# Minibinder changes against a bacterial antibiotic biosynthesis monooxygenase

Target, antibiotic biosynthesis monooxygenase: MSVMVTITFPMASDEADRIVGENPHLLGAVRPLLEKHGGRFLFRLLGDGEFTDYDEYPSREAYAAFKAEAQPAIDAFEAALGVSSTDEVRDVVRLG

Starting minibinder: SPPPEFVLGFPLEDDGEDVTLIIVLDRDDDGRLRAQAFILSRDRVEVYDVIIEDARGIGPDMSEDEARRLMRRILREIRRQ

This is the structural model for those sequences.
Amino acid sequence: MSVMVTITFPMASDEADRIVGENPHLLGAVRPLLEKHGGRFLFRLLGDGEFTDYDEYPSREAYAAFKAEAQPAIDAFEAALGVSSTDEVRDVVRLG
Amino acid sequence: SPPPEFVLGFPLEDDGEDVTLIIVLDRDDDGRLRAQAFILSRDRVEVYDVIIEDARGIGPDMSEDEARRLMRRILREIRRQ
Repeated sequence: MSVMVTITFPMASDEADRIVGENPHLLGAVRPLLEKHGGRFLFRLLGDGEFTDYDEYPSREAYAAFKAEAQPAIDAFEAALGVSSTDEVRDVVRLG
Repeated sequence: SPPPEFVLGFPLEDDGEDVTLIIVLDRDDDGRLRAQAFILSRDRVEVYDVIIEDARGIGPDMSEDEARRLMRRILREIRRQ
């Protein structure tokens, strides 16, 4: 069963975009690992002083494997942003 | 596949539970407007696909009232499935 992962960053999205644009190696370290484990970005939702990325993975195990392999790249990414993210994992139920 | 044309988000209450409804709108290969509705609860996401036959007035510049009417229309379609 696929899962949706929501990852919330307590910062403005355009500030995160600026930092990533100045440090392109940050996505270069994470994106191949995300793709390797079947993850894909769906969309970003903007909030007041925060944003949440919505990703889909083929299973909870796939997301866990991504996290285990990518943790150093994720840590570097969050250190560059100056924030810690929080994630939530939800089973995807397709009813249509 | 191109990114979604636009996204709507609504906080809702469903049977006493707070949920978030997210509606992603894009167009299919036939040019018809497709809505994917994501209903997020505490521990799961429900996904529904709806084809919108009459897309007149639906776009990123909709008023809030128009967006809420679209949301209710999509919820009604989901319940019919």

Every structure and binding outcome here is a computational prediction, not a measurement.

## Design 1: Gln81 to His

The short version for Gln81 to His: no predicted change in binding. Neither this design nor the start has a reliable pose, so the binder's last residue has no contacts to interpret. The start remains the baseline.

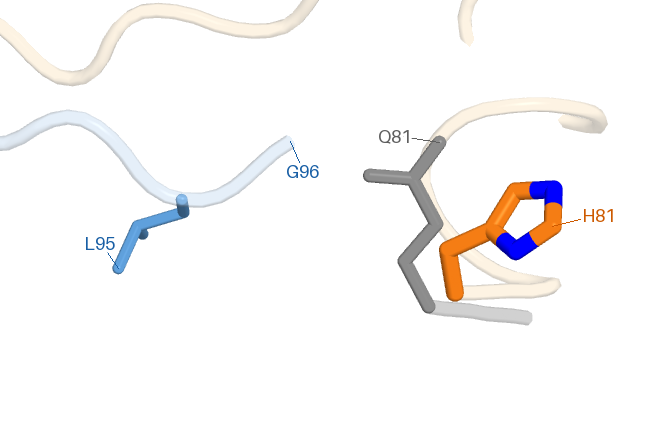
Gln81 to His with target Leu95 and Gly96, showing the old side chain in gray, the new in orange and target residues in blue. Dashes in these pictures mark polar contacts in a single prediction; some don't hold up in repeat predictions, and the text doesn't count them.

## Design 2: Leu40 to Ile

Compared with the baseline, Leu40 to Ile has roughly equivalent predicted binding. Reshaping this hydrophobic side chain in the binder's third strand leaves the pose unresolved, and Leu40 stays.

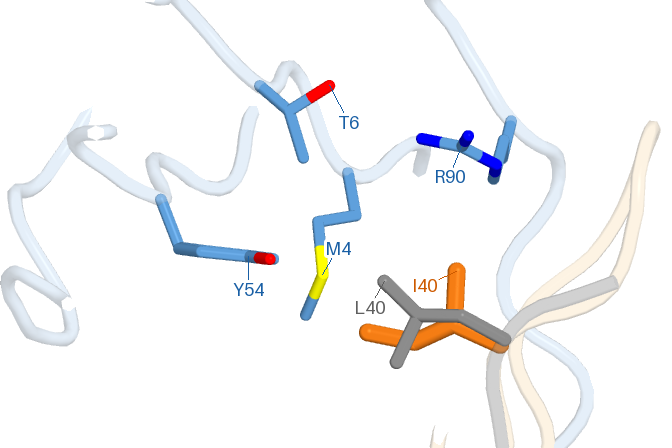
Leu40 to Ile with target Met4, Thr6, Tyr54 and Arg90.

## Design 3: Glu46 to Val

For Glu46 to Val, modelled binding is stronger than the baseline's. A credible pose appears, with Val46, in the binder's fourth strand, resting against target Leu95. Valine favors strands and probably suits a hydrophobic neighbor better than charged glutamate does. This becomes the baseline.

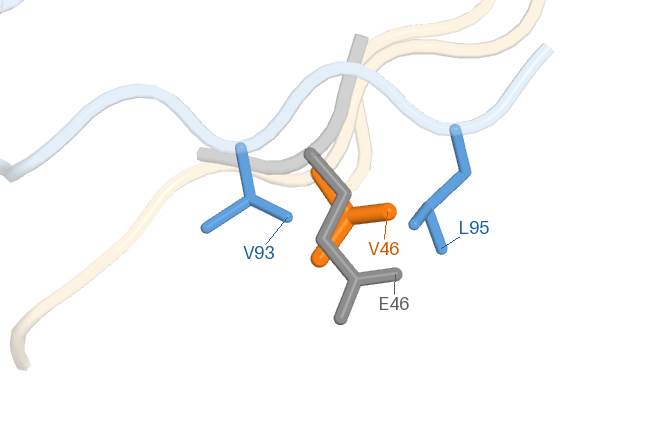
Glu46 to Val with target Val93 and Leu95.

## Design 4: Val46 to Ala

In brief, Val46 to Ala is predicted to bind worse. The pose becomes uncertain, suggesting that removing the charge is not enough: alanine offers target Leu95 less surface and favors strands less. Val46 stays.

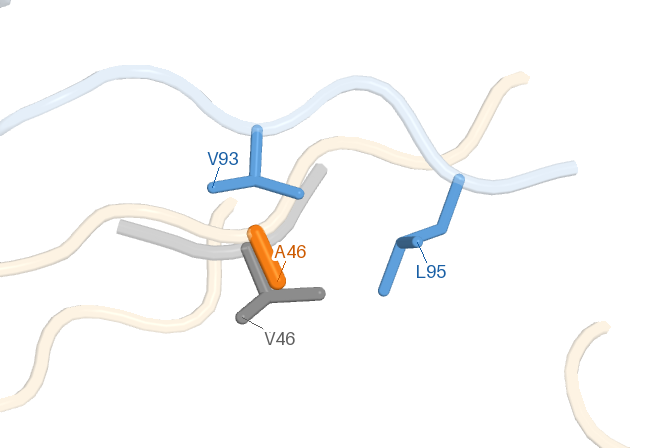
Val46 to Ala with target Val93 and Leu95.

## Design 5: Val45 to Arg

Against the baseline, Val45 to Arg is predicted to bind worse. Binder Val45 nestles among target Met4, Arg90 and Val92, while its backbone hydrogen-bonds to those of Asp91 and Val93, pairing the fourth strand with a target strand. Arginine yields no dependable pose, plausibly because it is too long and too positive for a spot beside Arg90. Val45 stays.

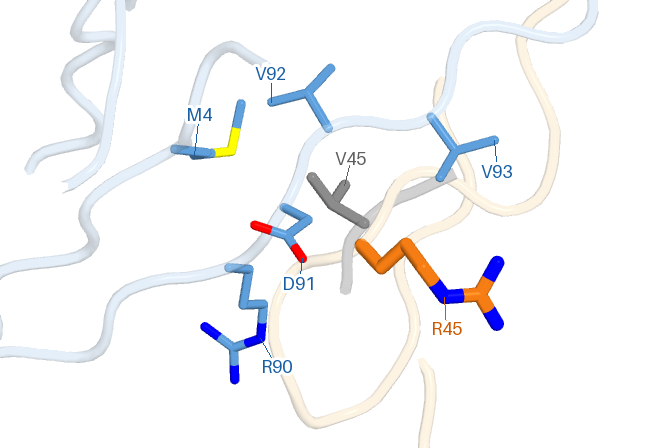
Val45 to Arg, laid onto the earlier design's pose, with target Met4, Arg90, Asp91, Val92 and Val93.

## Design 6: Pro4 to Met, Ser41 to Trp, Val47 to Phe

With Pro4 to Met, Ser41 to Trp and Val47 to Phe, computed binding is far weaker than the baseline's. In the binder's loops, Pro4 grazes target Leu42 and Ser41 makes a backbone hydrogen bond to Arg90. Binder Val47 extends the strand pairing to target Val93 and Leu95 and leans on Arg94. The new design has no reliable pose, and no single change can be blamed yet. None is kept.

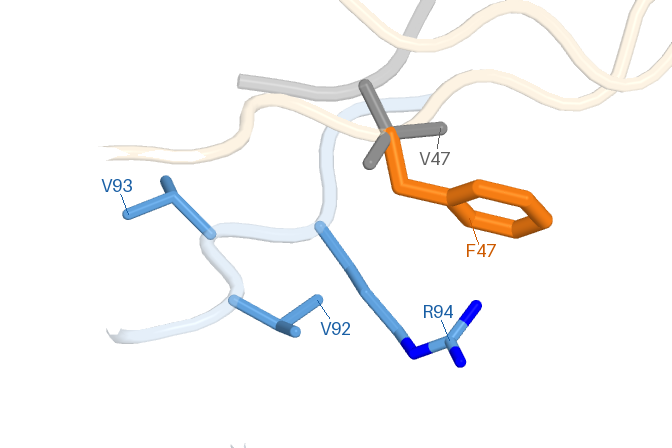
Val47 to Phe with target Val92, Val93 and Arg94.

## Design 7: Val47 to Phe

The short version for Val47 to Phe alone: much worse predicted binding. This change is enough to lose the pose. An aromatic ring may be too bulky where the two backbones must approach closely. Val47 stays.

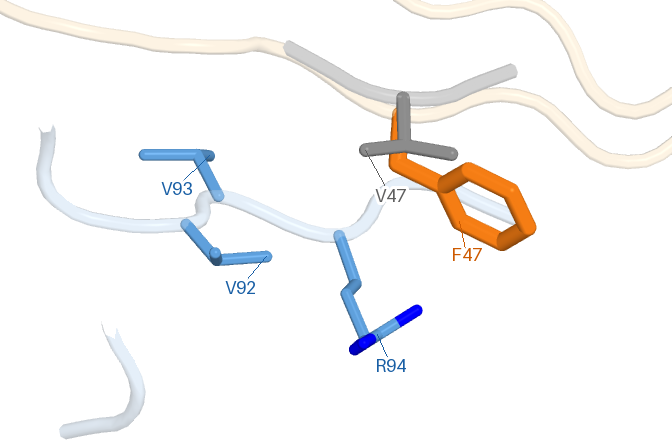
Val47 to Phe with target Val92, Val93 and Arg94.

## Design 8: Arg44 to Glu, Val46 to Thr, Val47 to Tyr

Set against the baseline, Arg44 to Glu, Val46 to Thr and Val47 to Tyr give far worse predicted binding, with no settled pose. Binder Arg44, in the fourth strand, only brushes target Arg90, Asp91 and Val93. Threonine puts a hydroxyl where Val46 meets target Leu95, and tyrosine again puts a ring at 47. The ring is a likely culprit, though not isolated here. The baseline stands.

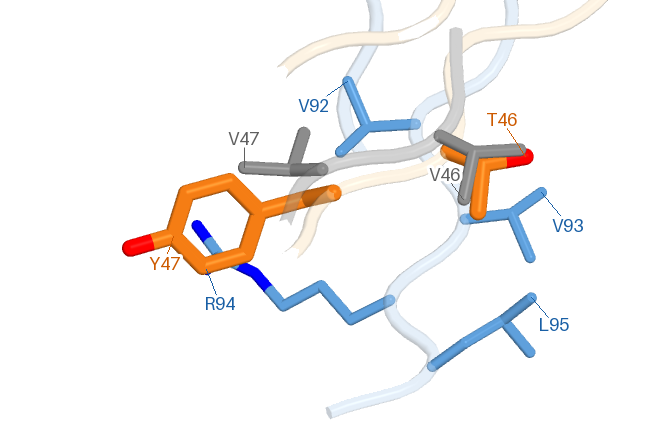
Val47 to Tyr and Val46 to Thr with target Val92, Val93, Arg94 and Leu95.

## Design 9: Ile22 to Leu, Arg44 to Gly, Val47 to Arg

For Ile22 to Leu, Arg44 to Gly and Val47 to Arg, modelled binding falls far below the baseline's. Ile22, in the binder's second strand, sits against target Phe43, Leu45 and Tyr54. Leucine could alter that fit, glycine could loosen the pairing strand, and arginine could repel target Arg94. With no trustworthy pose these possibilities cannot be separated, and all three changes are dropped.

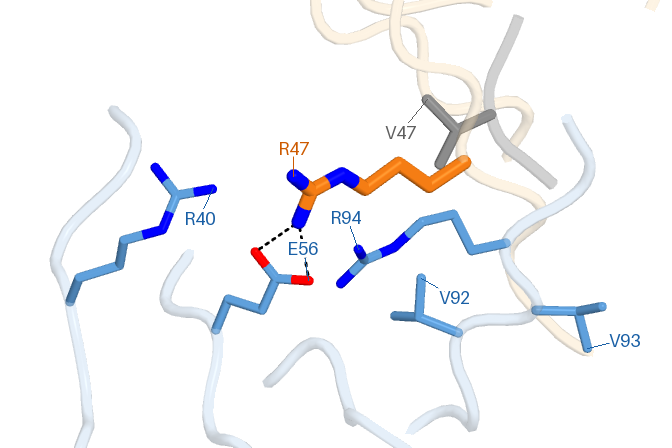
Val47 to Arg with target Arg40, Glu56, Val92, Val93 and Arg94.

## Design 10: Gly9 to Trp, Phe38 to Trp, Val47 to Trp

In short, Gly9 to Trp, Phe38 to Trp and Val47 to Trp together are expected to bind far worse. Gly9, in the binder's first strand, skims target Leu45, while Phe38, in its third, contacts target Met4 and Phe43. The pose is lost, perhaps through crowding at any of the three sites. The baseline is unchanged.

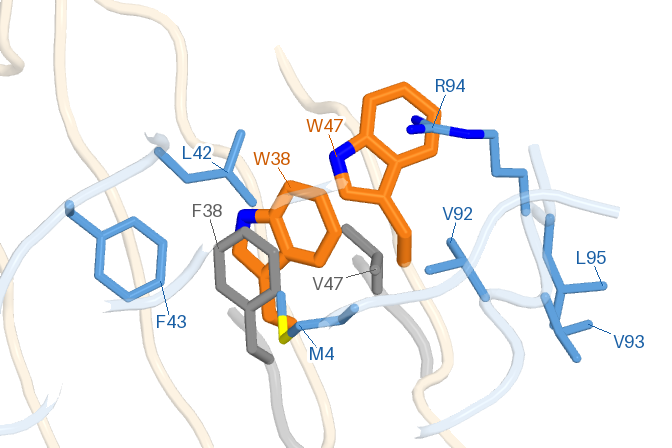
Val47 to Trp and Phe38 to Trp with target Met4, Leu42, Phe43, Val92, Val93, Arg94 and Leu95.

## Design 11: Gly9 to Leu

Relative to the baseline, Gly9 to Leu is predicted to bind worse. Glycine's faint contact with target Leu45 gives way to an uncertain pose, so there may be too little room for a large side chain, even a hydrophobic one. Gly9 stays.

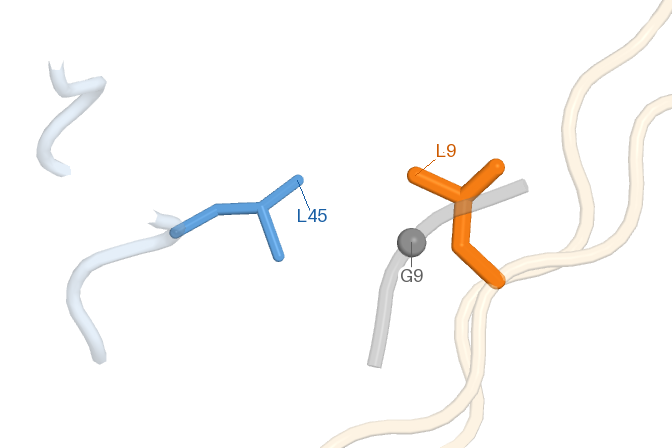
Gly9 to Leu with target Leu45.

## Design 12: Phe38 to Glu

With Phe38 to Glu, expected binding is far weaker than the baseline's, and no reliable pose remains. Trading the ring for a carboxylate probably removes hydrophobic cover from target Met4 and Phe43, neither of which can offset a charge. Phe38 stays.

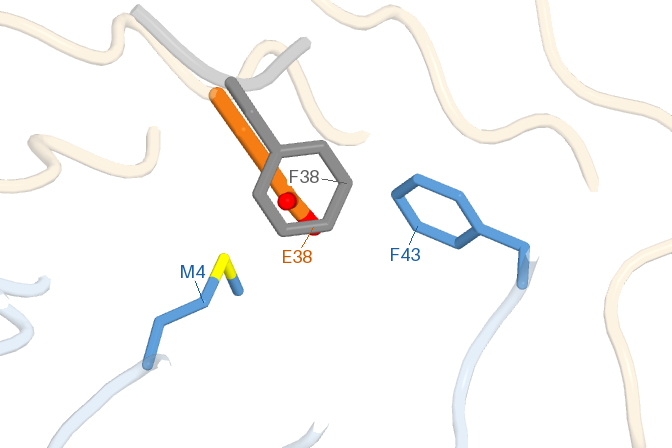
Phe38 to Glu with target Met4 and Phe43.

## Design 13: Arg44 to Thr

The short version for Arg44 to Thr: better predicted binding. Arginine's glancing contacts give way to threonine packing against target Val93, and binder Val7 gains contact with target Leu45. A compact, strand-favoring residue may steady the pairing strand while removing positive charge near target Arg90. This becomes the baseline.

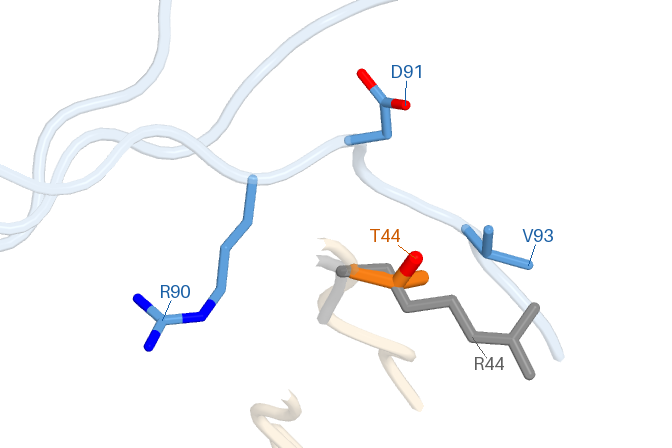
Arg44 to Thr with target Arg90, Asp91 and Val93.

## Design 14: Pro4 to Phe, Asp14 to Leu, Ser41 to Gly

Compared with the baseline, Pro4 to Phe, Asp14 to Leu and Ser41 to Gly improve predicted binding. Binder Pro4 by now rests on target Phe43, but Phe4 holds no consistent contact, nor does first-strand position 14 before or after. Gly41 retains the backbone hydrogen bond to target Arg90, which needs no side chain.

Elsewhere, binder Ile22, Leu40 and Gln81 pick up contacts with target Leu45, Tyr54 and Leu95 respectively, while Thr44 leaves Val93. The gain may reflect a shifted fit and cannot be assigned to one change. All three enter the baseline.

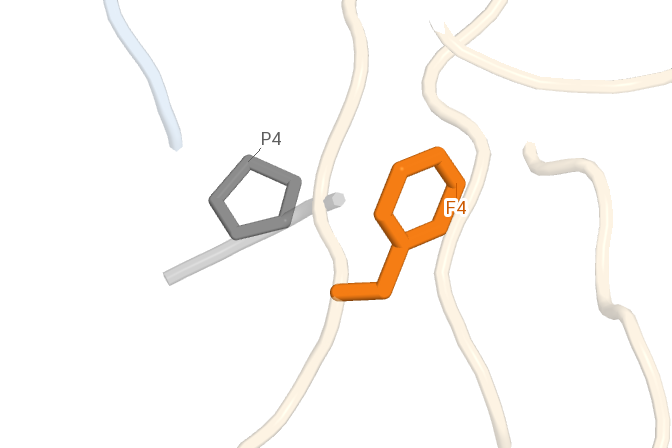
Pro4 to Phe, with the old binder laid onto the new pose and no target residue near enough to draw.

## Design 15: Pro2 to Arg

For Pro2 to Arg, modelled binding is weaker than the baseline's. Neither residue, in the binder's opening loop, steadily touches the target. Binder Gln81 loses its packing against target Leu95, but local contacts do not explain why. Pro2 stays.

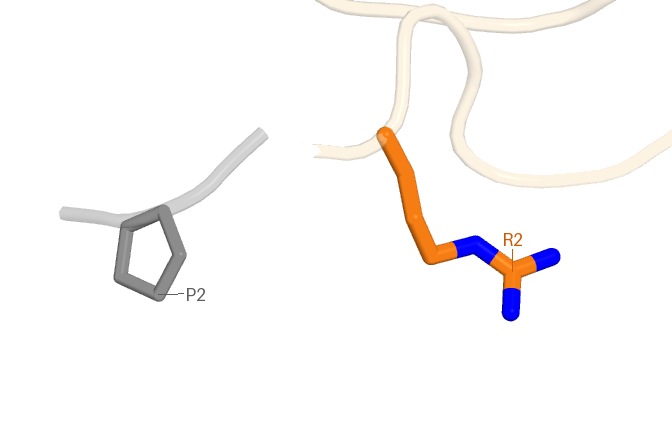
Pro2 to Arg, with the old binder laid onto the new pose and no target residue near enough to draw.

## Design 16: Gly9 to Thr, Val24 to Leu, Glu66 to Asp

In brief, Gly9 to Thr, Val24 to Leu and Glu66 to Asp together are predicted to bind better. Leu24, in the binder's second strand, keeps valine's contact with target Phe43, and its extra reach may help. Thr9 gives up glycine's light touch on target Leu45, and helical position 66 has no steady contact either way.

Binder Pro3 now meets target Phe43, and Gln81 hydrogen-bonds to the backbone of target Gly96. Binder Val7 and Ile22 leave Phe43, and Leu40 leaves Tyr54. Credit belongs to the set, which becomes the baseline.

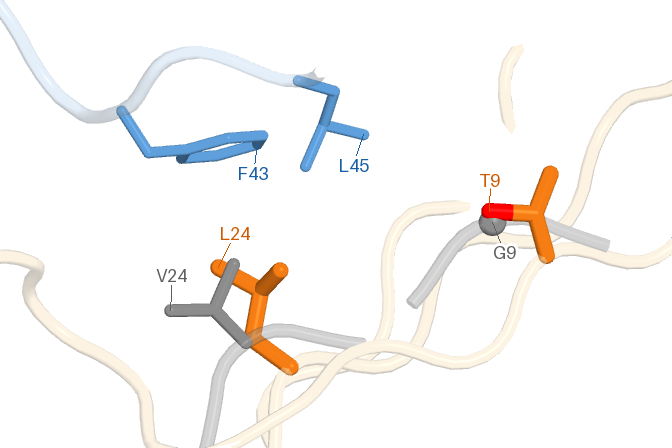
Val24 to Leu and Gly9 to Thr with target Phe43 and Leu45.

## What the predictions favor

Design 16 is the best overall, with a confidently modelled interface and far better predicted binding than the start.

Final sequence: SPPFEFVLTFPLELDGEDVTLIILLDRDDDGRLRAQAFILGRDTVVVYDVIIEDARGIGPDMSEDDARRLMRRILREIRRQ

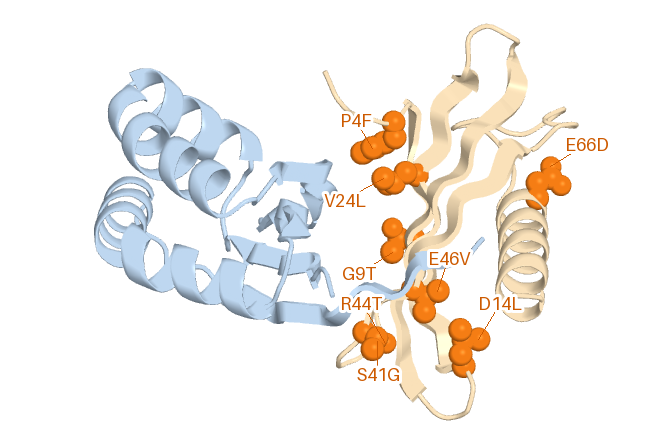
The final complex, with the target in pale blue, the binder in pale orange and side chains that differ from the start as orange spheres.

The predictions favor a binder that pairs a strand with the target's C-terminal strand. The backbones of binder Asp43, Val45 and Val47 hydrogen-bond to target Asp91, Val93 and Leu95, with Gly41 bonding to Arg90. Compact, beta-branched side chains suit this stretch: threonine at 44 and valine at 45, 46 and 47. Binder Val46, Tyr48 and Gln81 gather around target Leu95.

The predictions also favor hydrophobic cover for target Met4, Phe43, Leu45 and Tyr54. Binder Phe38 spans the first two and Ile22 the last two, joined by Pro3, Leu24, Val7 and Phe4, which in the final model reaches both Phe43 and Leu45.

They disfavor glutamate at binder positions 38 and 46, alanine at 46, and arginine at 2, 44 and 45. Leucine at 9 fares poorly, although the smaller threonine is tolerated in combination. Bulk at 47 looks especially risky: every design with a large residue there has far worse predicted binding, though only phenylalanine is tested alone.